# An antibody against the helical face of an ESAT-6-like protein

A helical surface that mixes greasy and charged side chains poses a double problem: a binder must cover the nonpolar groups without leaving nearby charges stripped of water and unpaired. The target here, an ESAT-6-like protein from Mycolicibacterium, presented such a surface to an antibody Fv.

Target sequence: MTGDGVLGVSPEVVQRVSAAVSASADELISGLQALDAEVSGFVGSGWTGLSSGSFARSFWRWHEGAVQVHAGLAEMANLLNTAATAYRRQDESAAAALSGDAGRM

Starting design: VH: EVQLVQSGAEVKKPGSSVKVSCKASGGIFVNFGTSWVRQAPGQGLEWMGVIRAVTGKANYAQKFQGRVTITADESTSTAYMELSSLRSEDTAVYYCARRVYDEDTGQGPYYWGQGTLVTVSS VL: NFMLTQPHSVSESPGKTVTISCTRSSGDIESSFVQWYQQRPGSAPTTVIYDDDKRPSGVPDRFSGSIDSSSNSASLTISGLKTEDEADYYCQSLELLKFTAVFGGGTKLTVL

Structure prediction before any mutation:
Amino acid sequence: MTGDGVLGVSPEVVQRVSAAVSASADELISGLQALDAEVSGFVGSGWTGLSSGSFARSFWRWHEGAVQVHAGLAEMANLLNTAATAYRRQDESAAAALSGDAGRM
Amino acid sequence: EVQLVQSGAEVKKPGSSVKVSCKASGGIFVNFGTSWVRQAPGQGLEWMGVIRAVTGKANYAQKFQGRVTITADESTSTAYMELSSLRSEDTAVYYCARRVYDEDTGQGPYYWGQGTLVTVSS
Amino acid sequence: NFMLTQPHSVSESPGKTVTISCTRSSGDIESSFVQWYQQRPGSAPTTVIYDDDKRPSGVPDRFSGSIDSSSNSASLTISGLKTEDEADYYCQSLELLKFTAVFGGGTKLTVL
Repeated sequence: MTGDGVLGVSPEVVQRVSAAVSASADELISGLQALDAEVSGFVGSGWTGLSSGSFARSFWRWHEGAVQVHAGLAEMANLLNTAATAYRRQDESAAAALSGDAGRM
Repeated sequence: EVQLVQSGAEVKKPGSSVKVSCKASGGIFVNFGTSWVRQAPGQGLEWMGVIRAVTGKANYAQKFQGRVTITADESTSTAYMELSSLRSEDTAVYYCARRVYDEDTGQGPYYWGQGTLVTVSS
Repeated sequence: NFMLTQPHSVSESPGKTVTISCTRSSGDIESSFVQWYQQRPGSAPTTVIYDDDKRPSGVPDRFSGSIDSSSNSASLTISGLKTEDEADYYCQSLELLKFTAVFGGGTKLTVL
């Protein structure tokens, strides 16, 4: 692989990186769901001191930030999956060409 | 440019269900949460519920709890609102609204779909 | 379990200033973000103020929003009134810990 050091990455390796990024996004969702359940349970018990404007606004802002991080992770996973698909097509074309040559014998 | 395009008007009989779609395009945040709001003829805006993008959890106004189901399909950037056991009082324009991230502020306003008229009549 | 009360209608002359109030009946308004929407007849609502006092791109700076904790209310102020400002205006409270929302009853603004 002359000059193809970056291009020497197999479709399987790219797919594994995409899956790892997706798993990180899933972990973020799980953390948000756990926090939502904790906050909802606390508010549902009738506790009023926690509803101060300062806490509520900070919680909302943090939640909005988490949405943005998730969006970035999802986009990254999608781009990697697209790259893996493109690499797979290249490998399939090369395999087909080799099979065609062997078939002439 | 952000656009929310809703499905067309529907005429329904009492006791049936309606499912309204809301497709986002312009692509700022496909995972952004979607709220549903209705407006009966000559009346004000009434919040029905929301599906939150990241968690996929839906929250509903108490009035609609048990009759409304809000879902999303992230692969098509489309949210749905289904209202069951329809009555004549459910005749209204149904709107979707979603919050859009502003790159300059990291926050953003709600954008609204064009509305879907649902008429419930015998 | 609360209401947002707006005046049913307000009117004012072109060039003047109007303030539309939005009073929360229980719980602290500071535990929410208040949105303001404009709706012209036959059209979908559009956002004129979000998160208490922020203006979306394209909304003129003569629109402003504020919160008053002592009266438990929000206000939309429109200065330099123009005839195109004639519309219905709704406040909305986003319940930041419950992920729910409540609308006010709406205010019809007439520009005479």

Numbering runs sequentially along each chain; antibody residues are marked VH or VL, and unmarked residues belong to the target. All structures and effects on binding came from a predictive model, with no laboratory measurement behind them. Each candidate was made from, and compared with, the best design so far, called the incumbent.

## The VL loops around R57 and W60

The first candidate, VH R52N + VL L96E + VL F99R, was a far poorer predicted binder. In the starting design, VH R52 formed a salt bridge with D36, VL L96 lay against A56, R57 and W60, and VL F99 nestled among F59, W60 and H63. The candidate could not be placed reliably, plausibly because it removed an ion pair while putting charges on largely nonpolar surface.

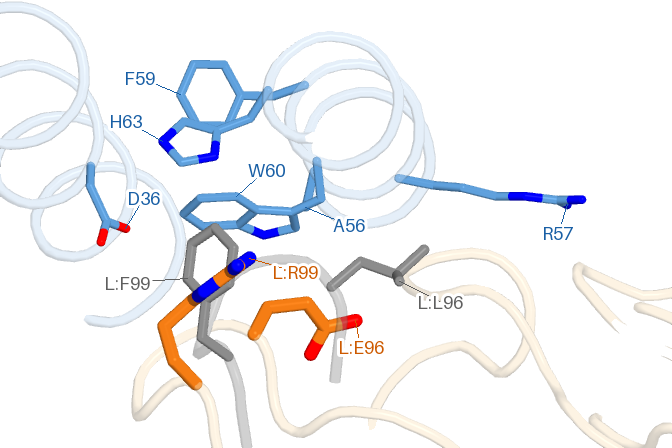
VL F99R and VL L96E near D36, A56, R57, F59, W60 and H63, with old side chains gray, new ones orange and target residues blue. Here and below, any dashes link polar atoms that lie close in one sampled model; the discussion ignores those that don't recur across predictions.

VL F33L left predicted binding about the same and was not kept. Phenylalanine had touched both R57 and W60, whereas leucine reached only W60, suggesting that the ring's contact with arginine was dispensable.

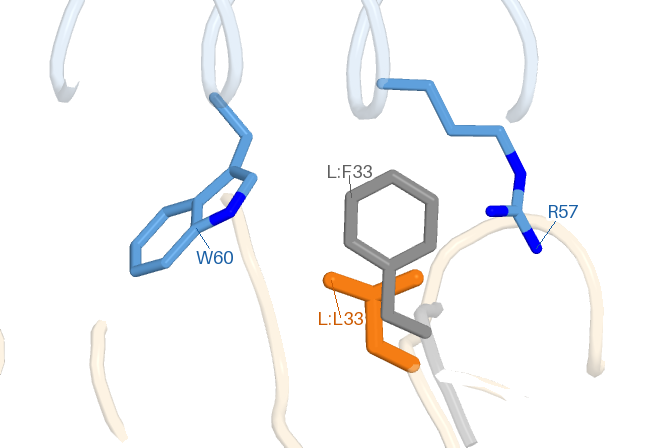
VL F33L beside R57 and W60.

VL L96F was predicted to impair binding. No dependable arrangement emerged, but since the side chain stayed hydrophobic, the rigid ring probably fitted A56, R57 and W60 less well than leucine had.

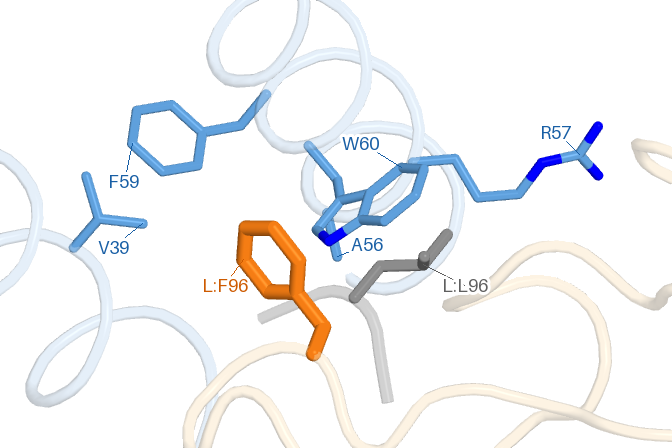
VL L96F with V39, A56, R57, F59 and W60.

With VL F99L, the modelled interaction got weaker. The new contacts were uncertain; leucine may have been too small, or insufficiently flat, to replace phenylalanine among the rings of F59, W60 and H63.

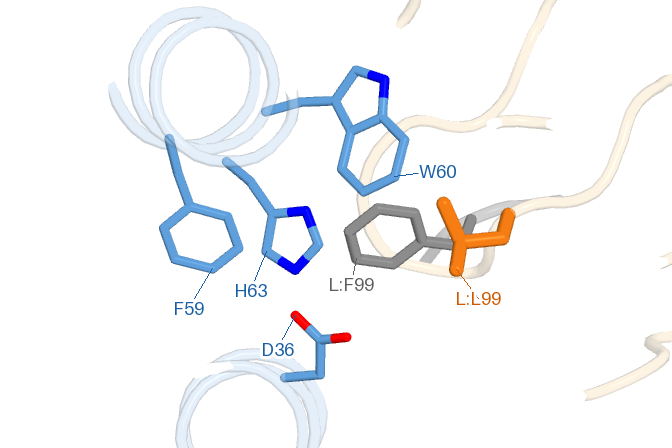
VL F99L with D36, F59, W60 and H63.

The predicted effect of VH R99L + VL D52N + VL L96D was strongly negative. VH R99 had only grazed W60, but VL D52 had paired with R57 and VL L96 had covered the adjoining surface. Neutralizing one carboxylate and putting another in a packing position could both have hurt, though no trustworthy complex was available to show it.

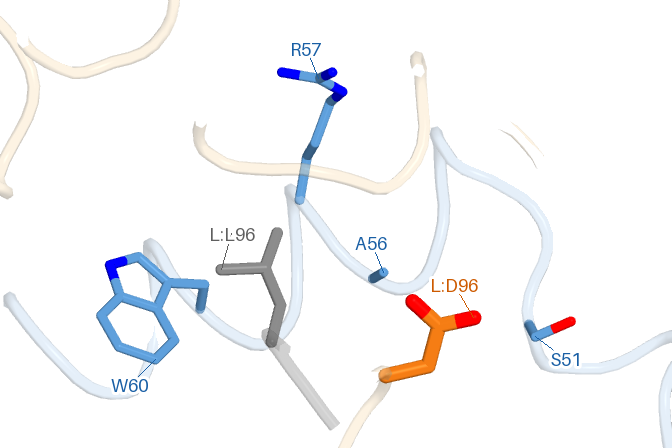
VL L96D, overlaid on the incumbent's pose, with S51, A56, R57 and W60.

## The flanks at CDR-H2 and CDR-L1

VH T55H + VL D52W + VL L96F was predicted to diminish binding greatly. VH T55 had rested on L32 and Q33, with a backbone hydrogen bond to Q33; where the three larger side chains would sit was unresolved. VL L96F had already been unfavorable alone, and giving up the salt bridge to R57 may have added to the cost.

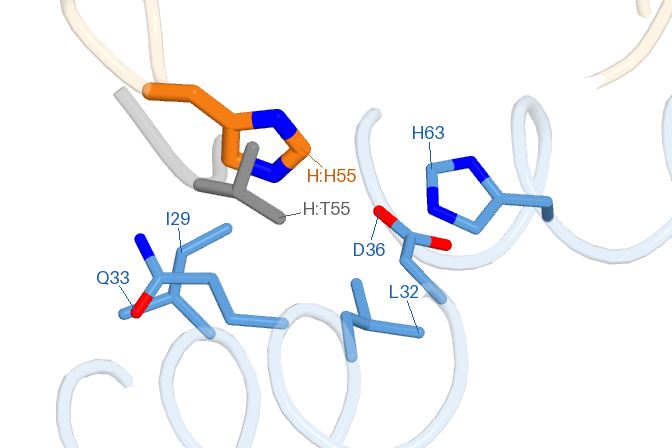
VH T55H with I29, L32, Q33, D36 and H63.

VL S32Y gave a poorer predicted binder. The serine residue had made a backbone hydrogen bond with R57. Tyrosine's bulk might have disturbed the loop, but without a reliable structure the contacts offered no firm explanation.

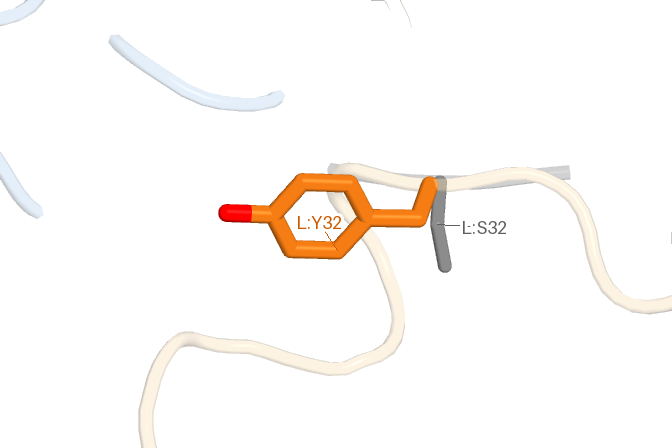
VL S32Y, with no target residue close enough to be drawn.

For VL I29L + VL E30K + VL L96I, the predicted effect was negative. VL I29 had brushed R57, and VL E30 had shared a backbone hydrogen bond with it. Lysine might have repelled that arginine, or isoleucine's branching might have spoiled the fit against W60, but the geometry remained uncertain and the causes inseparable.

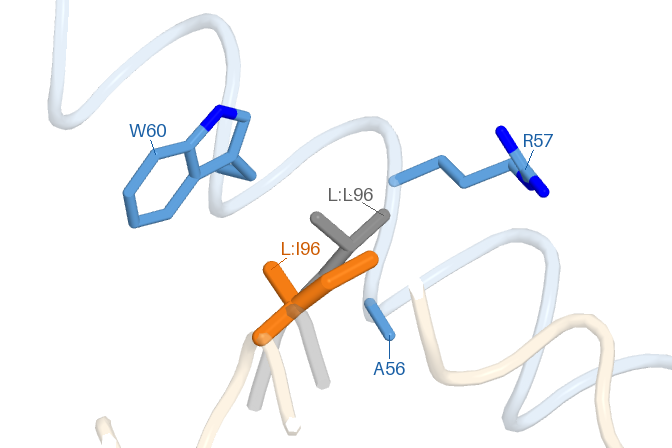
VL L96I with A56, R57 and W60.

The modelled interaction weakened with VH V54H. Valine had sat among I29, V67 and H70. Histidine's placement was unclear, but a larger, more polar ring probably suited this mostly nonpolar niche less well.

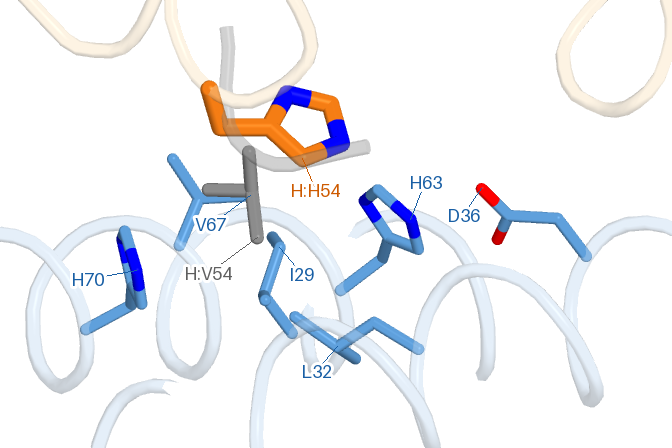
VH V54H with I29, L32, D36, H63, V67 and H70.

## The CDR3 loops, at Q68 and the aromatic patch

VH Y101K + VH G106N + VL F33L made no appreciable difference to predicted binding, so the starting design remained the incumbent. Lysine gave up tyrosine's packing against Q68, asparagine brushed E64, G65 and Q68 where glycine had made no lasting contact, and VL L33 again kept only W60. Either these changes mattered little or they offset one another.

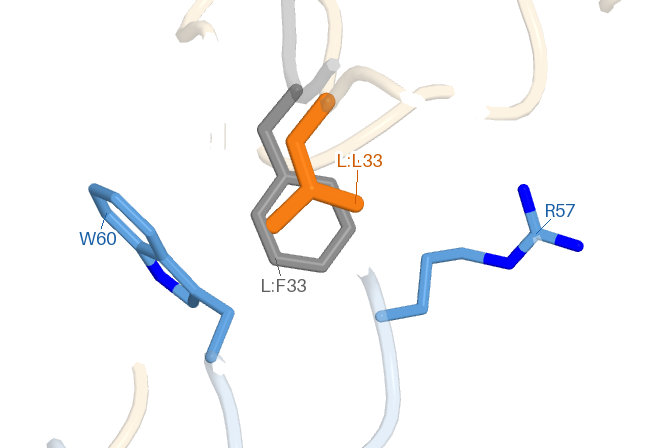
VL F33L next to R57 and W60.

VL E30W + VL L97F + VL F99S was predicted to impair binding. VL L97 had occupied a hydrophobic patch formed by V39, V43, F55, A56 and F59. The candidate found no convincing position. Crowding that patch, removing the ring of VL F99 and replacing the acid near R57 were all possible causes.

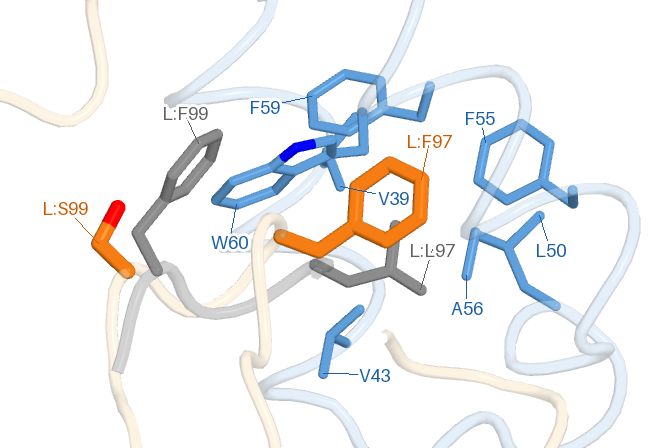
VL L97F and VL F99S, overlaid on the incumbent's pose, with V39, V43, L50, F55, A56, F59 and W60.

VH Y101Q was predicted to boost binding greatly, and this candidate became the incumbent. Where tyrosine had leaned on Q68, glutamine formed a hydrogen bond with it, a natural pairing for amides, which can both donate and accept. Elsewhere, VH F32 gained packing against E64 and V67, and VH R99 against W60, so part of the benefit may have come from a closer seating of the VH loops.

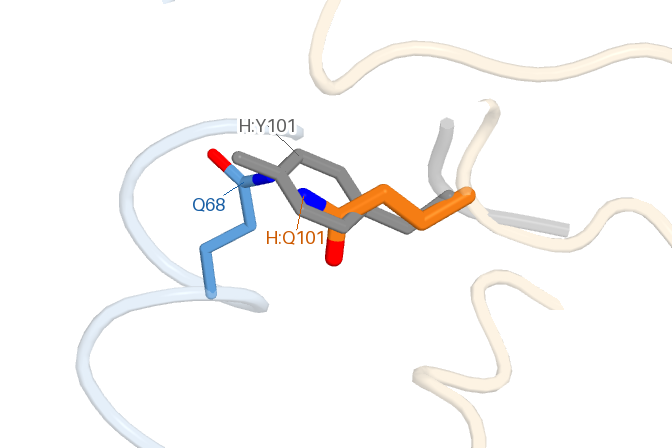
VH Y101Q beside Q68.

## The VH loops and the charges at D36 and R57

Against this new incumbent, VH V30G + VH T55I + VH A58T was a poorer predicted binder. Glycine lost valine's contacts with V67, Q68 and A71, and VH F32 also let go of V67. Whereas VH T55 had lain against L32 and Q33, isoleucine met L32 and D36 and made a backbone hydrogen bond with Q33. VH position 58 had no persistent contact before or after. The lost packing around V67 seemed the likeliest cause, although no substitution was tested alone.

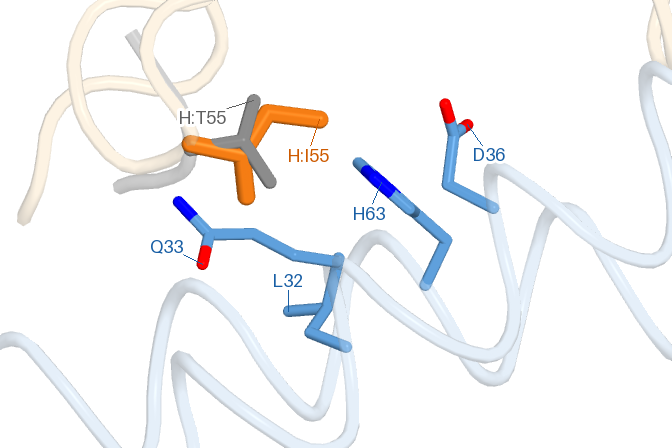
VH T55I with L32, Q33, D36 and H63.

With VH R52H + VL D52G + VL L96F, the modelled interaction got much weaker. No credible complex formed, probably because the candidate removed the salt-bridge partners of both D36 and R57 while repeating an unfavorable substitution beside W60.

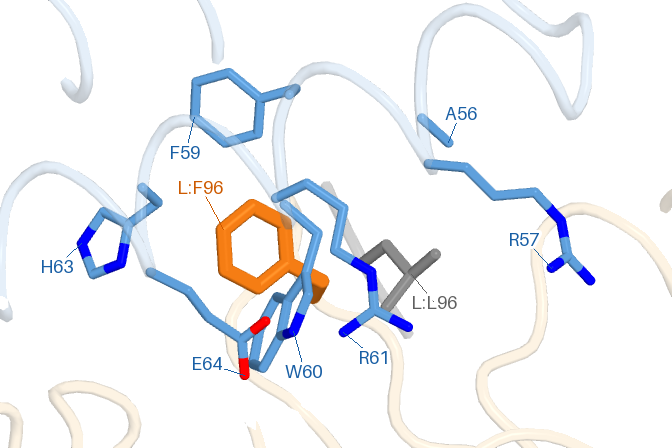
VL L96F, overlaid on the incumbent's pose, with A56, R57, F59, W60, R61, H63 and E64.

VH T55I + VH Q101Y + VH G108S had a positive predicted effect and became the incumbent. Isoleucine kept threonine's packing against L32 and Q33, extended it to D36 and added a backbone hydrogen bond with Q33. The restored tyrosine traded the hydrogen bond to Q68 for packing, while VH position 108 still made no stable contact. VH R99 settled against E64 and no longer lay near the like charge of R61, although R61 also lost its contact with VL F33 and its salt bridge with VL D51. Broader packing and relieved repulsion may both have helped, but no single substitution could be credited.

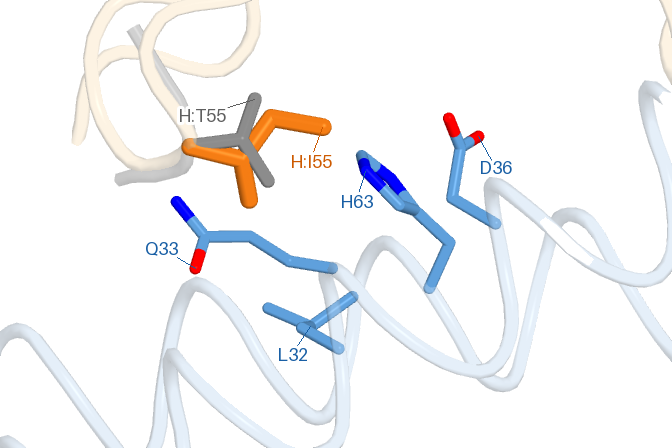
VH T55I near L32, Q33, D36 and H63.

VH R52I was predicted to diminish binding and was set aside. Arginine had formed a salt bridge with D36 and a hydrogen bond with H63, whereas isoleucine scarcely reached H63. New packing of VH V54 against V67 and VH K57 against D36 apparently did not repay the loss of those polar bonds.

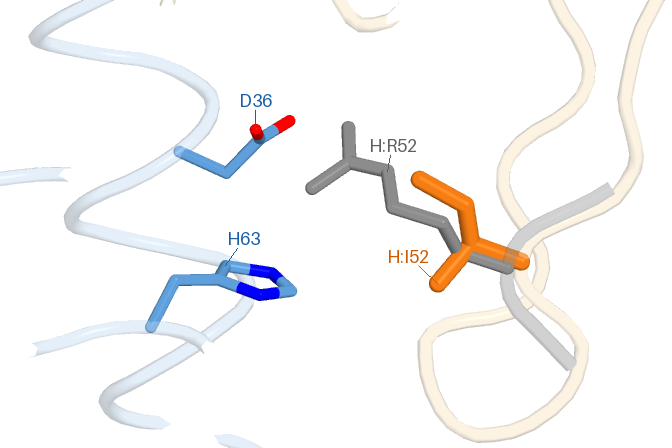
VH R52I with D36 and H63.

## The interface as a whole

The best design overall carried VH T55I + VH G108S, with VH position 101 back at its original tyrosine. It was a far better predicted binder than the start, although its interface was modelled with only moderate confidence.

Final design: VH: EVQLVQSGAEVKKPGSSVKVSCKASGGIFVNFGTSWVRQAPGQGLEWMGVIRAVIGKANYAQKFQGRVTITADESTSTAYMELSSLRSEDTAVYYCARRVYDEDTGQSPYYWGQGTLVTVSS VL: NFMLTQPHSVSESPGKTVTISCTRSSGDIESSFVQWYQQRPGSAPTTVIYDDDKRPSGVPDRFSGSIDSSSNSASLTISGLKTEDEADYYCQSLELLKFTAVFGGGTKLTVL

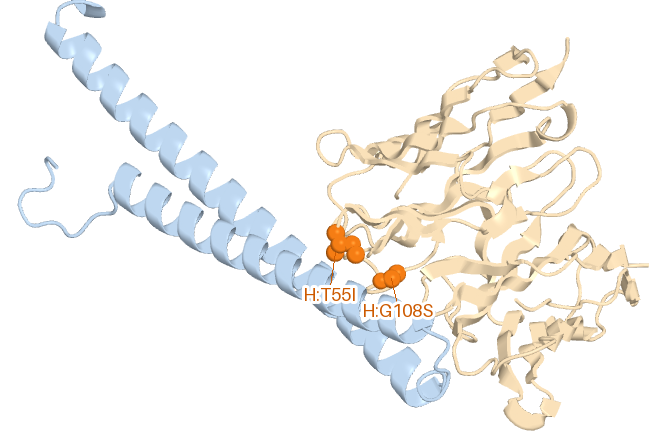
The final complex, with the target pale blue, the binder pale orange and the side chains from VH T55I and VH G108S as orange spheres.

The predictions favored a closely fitted hydrophobic center in CDR-L3: leucine at VL 96 against A56, R57 and W60, and phenylalanine at VL 99 among the target's rings. VL L97 covered the neighboring patch, though it was never changed alone. Complementary charges flanked this center, with VH R52 and VH K57 meeting D36, VL E30 and VL D52 meeting R57, and VH R99 meeting E64. Of these, only the arginine at VH 52 was tested in isolation.

On the VH side, the favored design placed aliphatic side chains at positions 30, 54 and 55 against the helices. Some latitude existed at VL 33, which accepted leucine, and at VH 101, where glutamine beat tyrosine as a single substitution but tyrosine served in the best design. The predictions argued against larger rings at VL 32, VL 96 and VH 54, against shrinking VL F99, and against combinations that put charges in the hydrophobic center or withdrew the partners of D36 and R57.